Binder variants against a secreted protein

The target was a secreted protein, possibly a single domain of it.

Target sequence: MTMDEASMVGLMGRVTGAVGPGLVGEVIVRVRGGAEHFLAYPASAKDRIAPGTLVMVMEYLPPRTVYVSAAYDS

Starting minibinder sequence: QIEFYKKLLEKIFSSEDLVKQMISMLKFIKSKSKKEKLISRADFLIDKLENPSKESFIKILEKAKIDEIIRNILGGFYIFIQNQ

The two are predicted to dock like this:
Amino acid sequence: MTMDEASMVGLMGRVTGAVGPGLVGEVIVRVRGGAEHFLAYPASAKDRIAPGTLVMVMEYLPPRTVYVSAAYDS
Amino acid sequence: QIEFYKKLLEKIFSSEDLVKQMISMLKFIKSKSKKEKLISRADFLIDKLENPSKESFIKILEKAKIDEIIRNILGGFYIFIQNQ
């Protein structure tokens, strides 16, 4: 895989499987013009993020895991 | 494409509301991240957006030419405003 942290950090995605404490969530992120699925953990350990929520990638753990946060406070 | 980011920045700099929205997004992201690479780029953008000028515009655009995280953040804000 040629993707690195710089290519992933800051990208926007959308939650498809709930993200939160004790959960392994799922997001779709647009990468190189395509939509790819990633396993997702909350960047802030206590955050809960519902499916459908717009999120930003805060960290990337190759090959298919991201840490995400909602882009705005609710 | 750098022309996309130029046009996006023109839109942002022409609207006090969009500038405020972007600063708010950046400050929130900083509060949620422990990653220095993201925090440093957010700080750069906040500084330029809080002091908007032709020089600030150019500095952001020049940074976007060489910095993938800056480009990602700008693209992310574009997506956010399209979904409002």

All structures and binding outcomes here came from prediction, and none was measured.

Trial 1. Following the binder edits M25L and N72Y, the target was predicted to be bound far more weakly than by the starting design, which remained the running best. Binder M25, on helix 2, had rested against target A71 and Y72. Binder N72, on helix 5, had hydrogen-bonded to the backbone of target A6, S7 and V9 while lying against G10 and L11. The variant could not be placed reliably, so its contacts were unknown. A bulky tyrosine probably could not reproduce the hydrogen bonds of a compact amide, but the leucine may also have contributed.

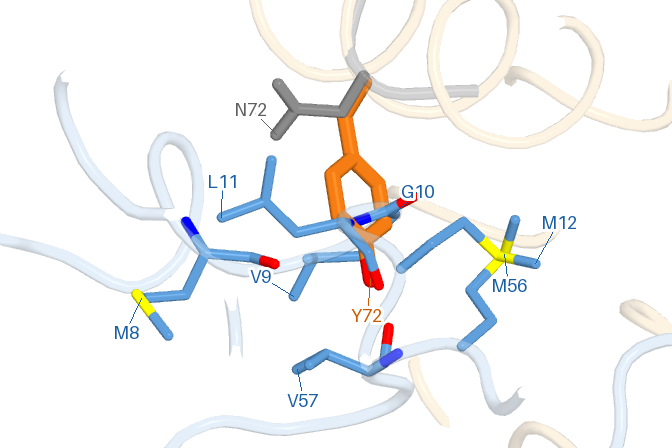
N72Y laid onto the earlier pose near target V9, G10 and L11, with the old side chain gray, the new one orange and target residues blue. Here and below, any dashes link polar atoms that lie close in one sampled model; a bond that most other predictions lack is treated as absent in the text.

Trial 2. According to the prediction, the S33E and Q84W variant bound the target worse than the running best. Both edits sat in binder loops. S33 had only grazed target M58, and glutamate made fuller contact with it. Q84 had no lasting partner, whereas tryptophan reached target G13, R14, R30 and L54. Binder I79 also picked up target R30, while binder K32 lost target S69. Placing a charge against a nonpolar methionine may have cost more than the new contacts returned, though the effects of the edits could not be separated. Neither was kept.

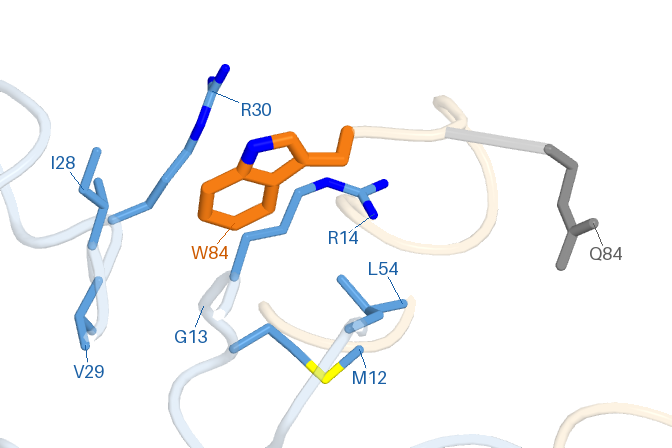
Q84W near target G13, R14, R30 and L54, with the old binder laid onto the new pose.

Trial 3. The model indicated that N72M with F80P greatly weakened the interface relative to the running best, and both were dropped. No dependable bound structure emerged. Methionine lacked the amide through which binder N72 had held the target backbone. Proline removed the ring that binder F80 had set against target L54 and Y72, and, having no backbone NH, may also have distorted helix 5. Either edit could have accounted for the loss.

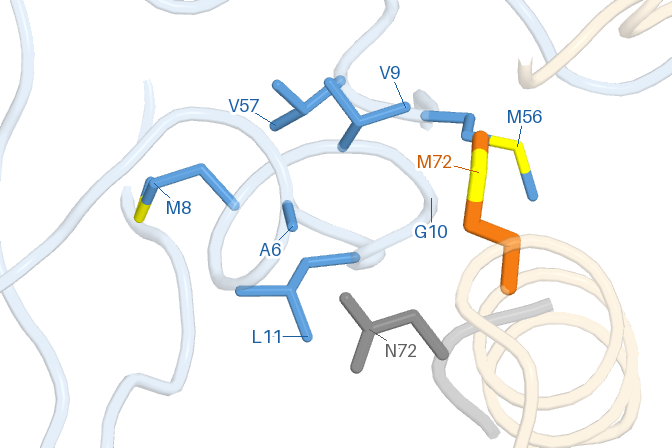
N72M laid onto the earlier pose, beside target A6, V9, G10 and L11.

Trial 4. The K32Q variant was predicted to be a weaker binder than the running best. On binder helix 2, K32 had formed a salt bridge with target D47 and touched target S69. Glutamine kept the S69 contact but lost the salt bridge, and binder F28 also lost contact with target A70. Since a neutral polar side chain did not substitute, the positive charge facing the aspartate seemed to be what mattered. Lysine stayed.

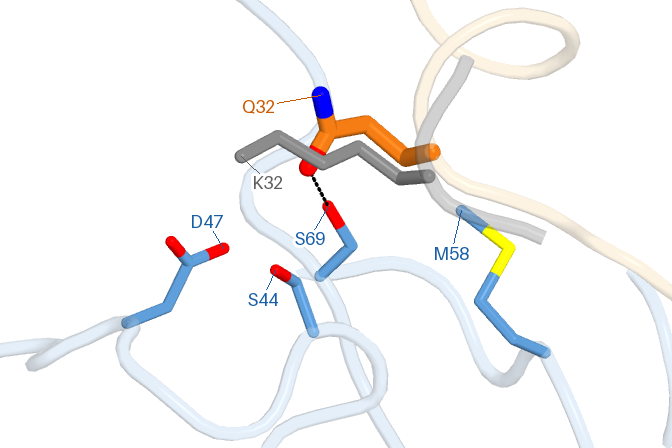
K32Q with target S44, D47, M58 and S69.

Trial 5. With F80R, predicted binding went down from that of the running best. The phenylalanine near the end of binder helix 5 had lain against target L54 and Y72, and the variant's placement was too uncertain to show what arginine did there. The likely difficulty was that a charged group, which needs water or polar partners, suited this largely nonpolar patch poorly. The edit was not carried forward.

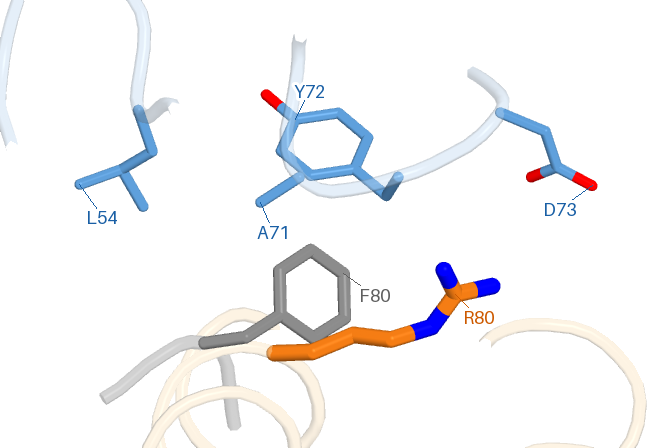
F80R with target L54, A71, Y72 and D73.

Trial 6. In this binder, M25R sharply reduced predicted binding compared with the running best and was discarded. Methionine had supplied a flexible, nonpolar surface from helix 2 to target A71 and Y72. No trustworthy pose was obtained with arginine. A longer, charged side chain was probably hard to accommodate against those residues. Because the edit came alone, it showed that binder position 25 was sensitive independently of position 72.

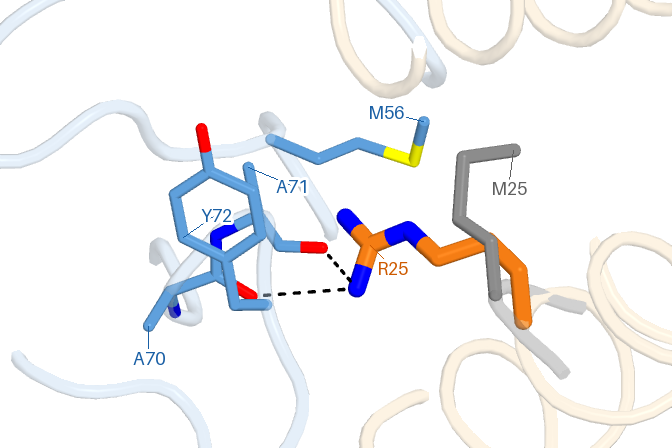
M25R with target M56, A70, A71 and Y72.

Trial 7. Following I73Q, the target was expected to be bound far less well than by the running best, so isoleucine stayed. Binder I73, on helix 5, had merely brushed target G10, and the variant had no reliable placement. That slight contact did not explain so large a loss. One possibility was that the isoleucine supported the binder's own packing next to N72, a role that polar glutamine would fill badly.

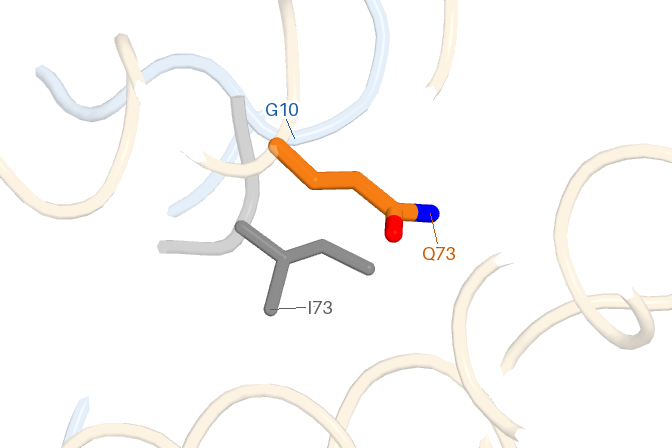
I73Q beside target G10.

Trial 8. According to the prediction, the I29Y variant bound the target less well than the running best. Binder I29, on helix 2, had sat against target M56 and M58. Tyrosine kept both and extended to target A71, but binder F28 lost target A70 and A71, and binder I69 lost target V9. The larger ring appeared to gain its contact by displacing other parts of the interface. It was not kept.

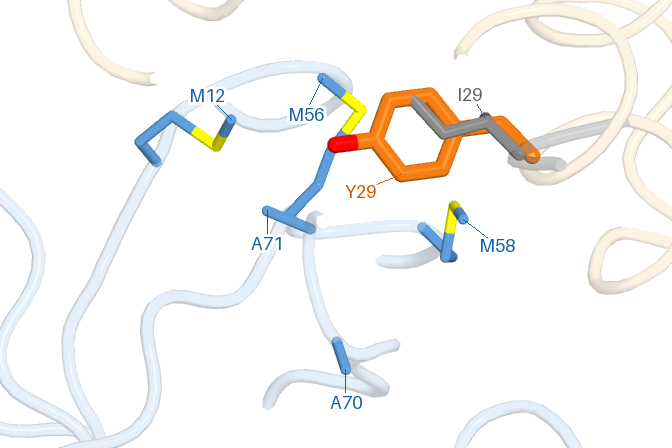
I29Y with target M56, M58, A70 and A71.

Trial 9. The model indicated that I29L strengthened the interface with the target, and this variant became the running best. Leucine met the same target residues as isoleucine, M56 and M58, while binder F80 gained a contact with target A71. The two side chains have the same size and differ in where they branch. Leucine may therefore have fitted the methionines more comfortably, or its greater preference for helices may have steadied helix 2, without the bulk of tyrosine.

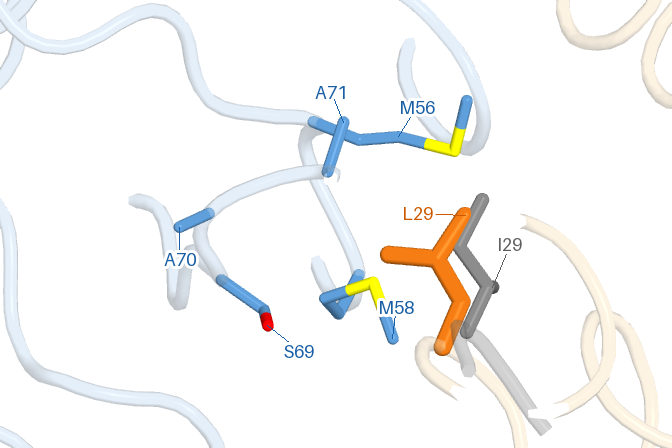
I29L with target M56, M58 and the stretch from S69 to A71.

Trial 10. The A42F variant was computed to be a stronger binder than the running best. Alanine on binder helix 3 had made no persistent contact with the target, whereas phenylalanine reached target M56 and M58. Binder M25 also gained target M12, and binder I73 gained target M56. The ring probably filled empty space over the methionines, whose flexible, sulfur-containing side chains pair well with aromatic surfaces. A42F was carried forward with I29L.

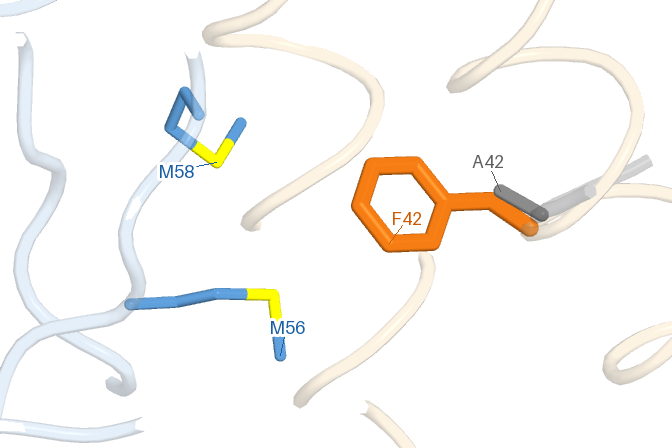
A42F with target M56 and M58.

Trial 11. With S33T and F80V together, predicted binding went up from that of the running best. In the binder loop, threonine turned serine's marginal contact with target M58 into a steady one, plausibly through its extra methyl group. On helix 5, F80 had been resting on target L54 in the running best, and valine lay against target Y72 instead. Binder M25 lost target M12, and binder N83 lost its hydrogen bond to target R14. The gain came despite these losses and could not be assigned to either edit alone. Both joined I29L and A42F in the running best.

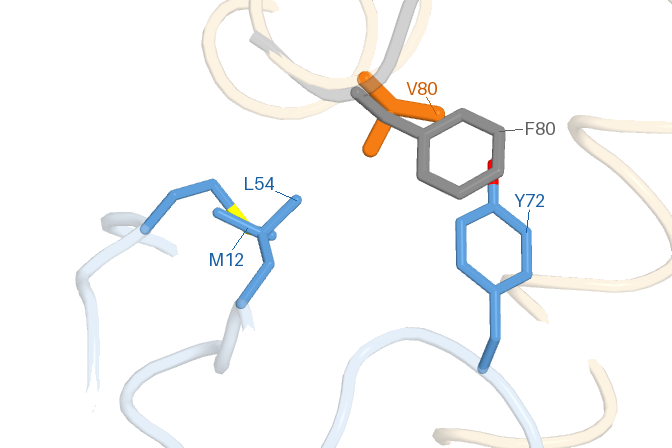
F80V with target M12, L54 and Y72.

Trial 12. In this binder, E36K did not appreciably alter predicted binding, and the running best stayed as it was. Neither glutamate nor lysine at this helix 3 position held a contact with the target. The charge reversal presumably mattered little because the side chain lay outside the interface, unlike binder K32, whose charge had a direct partner.

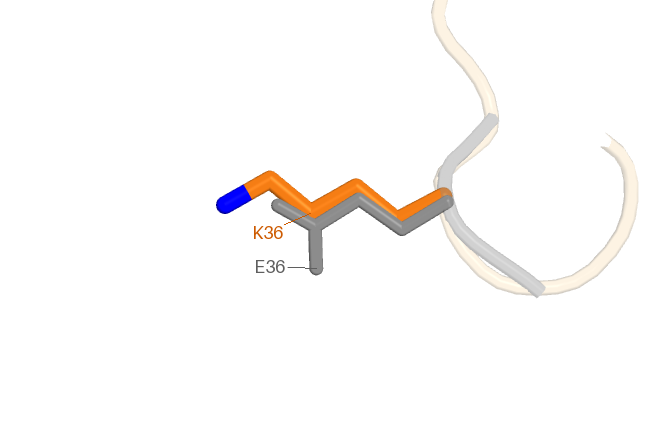
E36K, with no target residue close enough to be drawn.

Trial 13. Following M22Q, the target was predicted to be bound about as well as by the running best. Binder M22, on helix 2, had only skimmed target Y72, and glutamine made no sustained contact. That glancing interaction apparently contributed little, so a polar side chain was tolerated at this edge of the interface. The edit was not adopted.

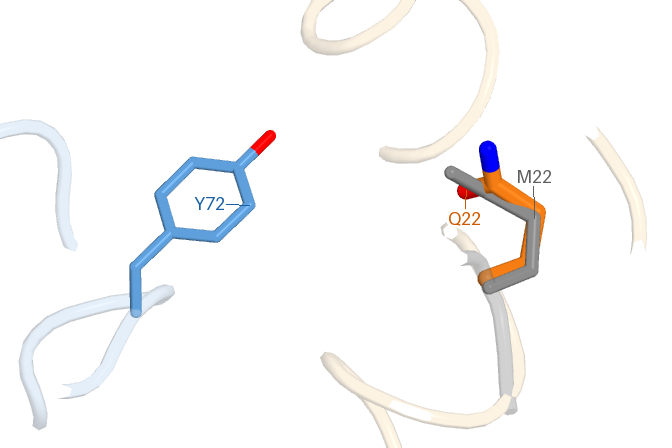
M22Q near target Y72.

Trial 14. According to the prediction, the E68H variant bound the target much as the running best did. Binder E68, on helix 5, had lain against target A6 and S7, with its negative charge near that of target D4. Histidine preserved the contacts and removed the like-charge pairing. The lack of a clear benefit suggested that any repulsion had been mild, perhaps screened by water. The running best retained E68.

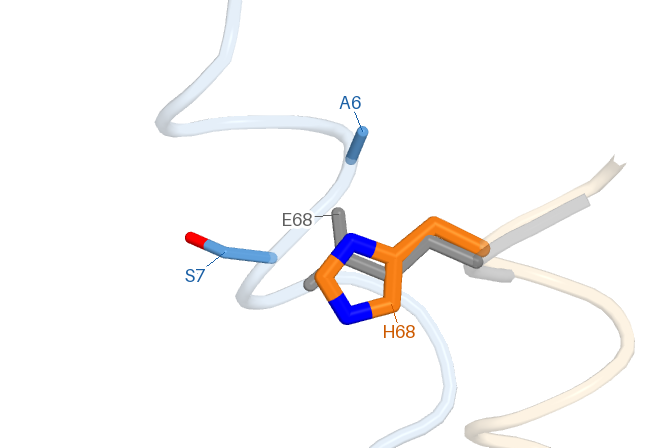
E68H with target A6 and S7.

Trial 15. The model indicated that Q21W with F42L weakened the interface relative to the running best. On binder helix 2, tryptophan touched target Y72 just as glutamine had. On helix 3, leucine lost the contacts that F42 had made with target M56 and M58. Binder K32 also stopped nestling against target S44 and D47. Uncovering the methionines was the likelier cause, in keeping with trial 10, although a cost from the tryptophan could not be excluded. Both edits were dropped.

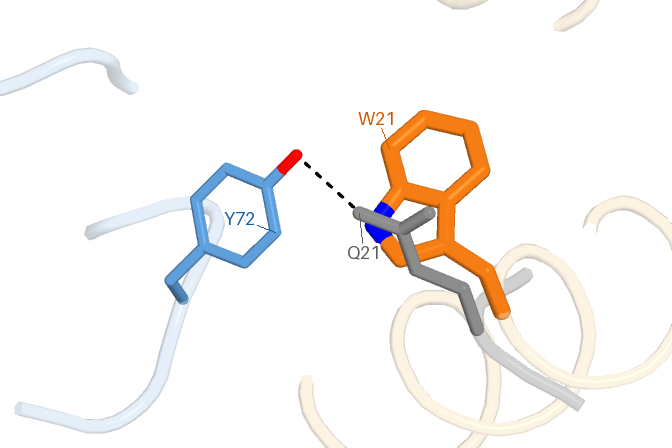
Q21W beside target Y72.

Trial 16. The F28M and L29F variant was predicted to be a weaker binder than the running best. Binder F28, on helix 2, had spread across target A70, A71, Y72 and D73, and methionine retained only A71 and Y72. Next to it, binder F29 kept target M56 and M58 and added S69, A70 and A71. As in trial 8, a ring at position 29 came with reduced coverage by position 28. Crowding, loss of the F28 ring, or both may have been responsible. Neither edit was kept.

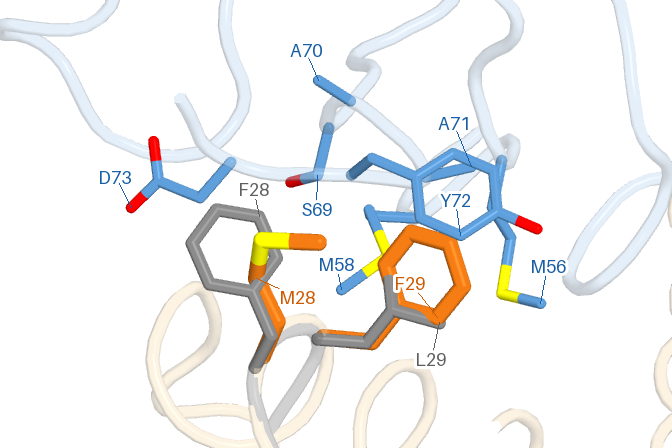
F28M and L29F with target M56, M58 and the stretch from S69 to D73.

Trial 17. With E68P, predicted binding stayed about level with the running best, which was retained. Proline on binder helix 5 kept the contact with target A6, gave up target S7 and removed the negative charge near target D4. Binder N83 regained its hydrogen bond to target R14. Small gains and losses may have cancelled, but together with E68H the result suggested that little depended on the side chain at position 68.

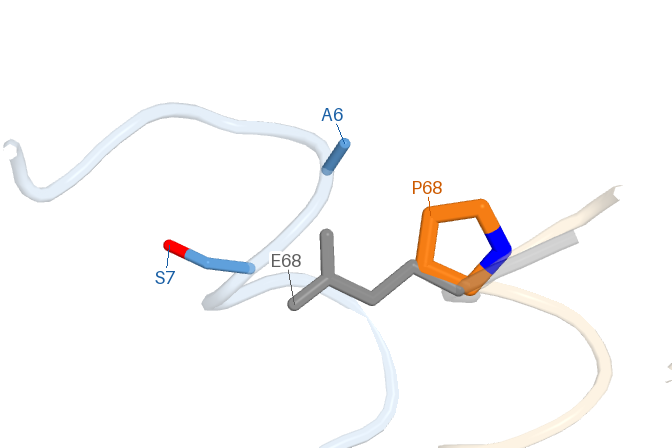
E68P with target A6 and S7.

The best design overall came from trial 11 and carried I29L, S33T, A42F and F80V. It was predicted to bind far better than the starting design, and its interface was modelled with confidence.

Final sequence: QIEFYKKLLEKIFSSEDLVKQMISMLKFLKSKTKKEKLISRFDFLIDKLENPSKESFIKILEKAKIDEIIRNILGGFYIVIQNQ

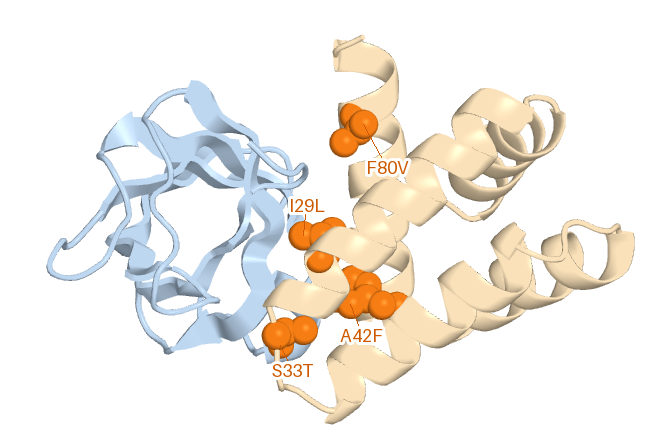
The whole final complex, with the target pale blue, the binder pale orange and the side chains changed by I29L, S33T, A42F and F80V as orange spheres.

The predictions favored well-fitted nonpolar cover over target M56 and M58. This meant leucine at binder position 29 and phenylalanine reaching in from position 42, with binder T33, L38 and I73 around them. Along helix 2, they favored nonpolar M25 and aromatic F28 against the target surface around A71 and Y72, and a positive charge at position 32 facing target D47. On helix 5, the favored design kept the N72 amide on the backbone of target A6, S7 and V9, with hydrophobic side chains at binder positions 69, 73, 79 and 80. Support for binder F28, T33, N72 and V80 came only from paired edits, and L38, I69 and I79 were never varied.

The predictions argued against arginine at binder position 25 or 80 and glutamine at 32 or 73. They also disfavored tyrosine at 29, despite its added contact. Paired edits cast doubt on phenylalanine at 29, glutamate at 33, leucine at 42, proline at 80 and replacing N72. Binder positions 22, 36 and 68 tolerated the edits tried and appeared to be the freest to vary.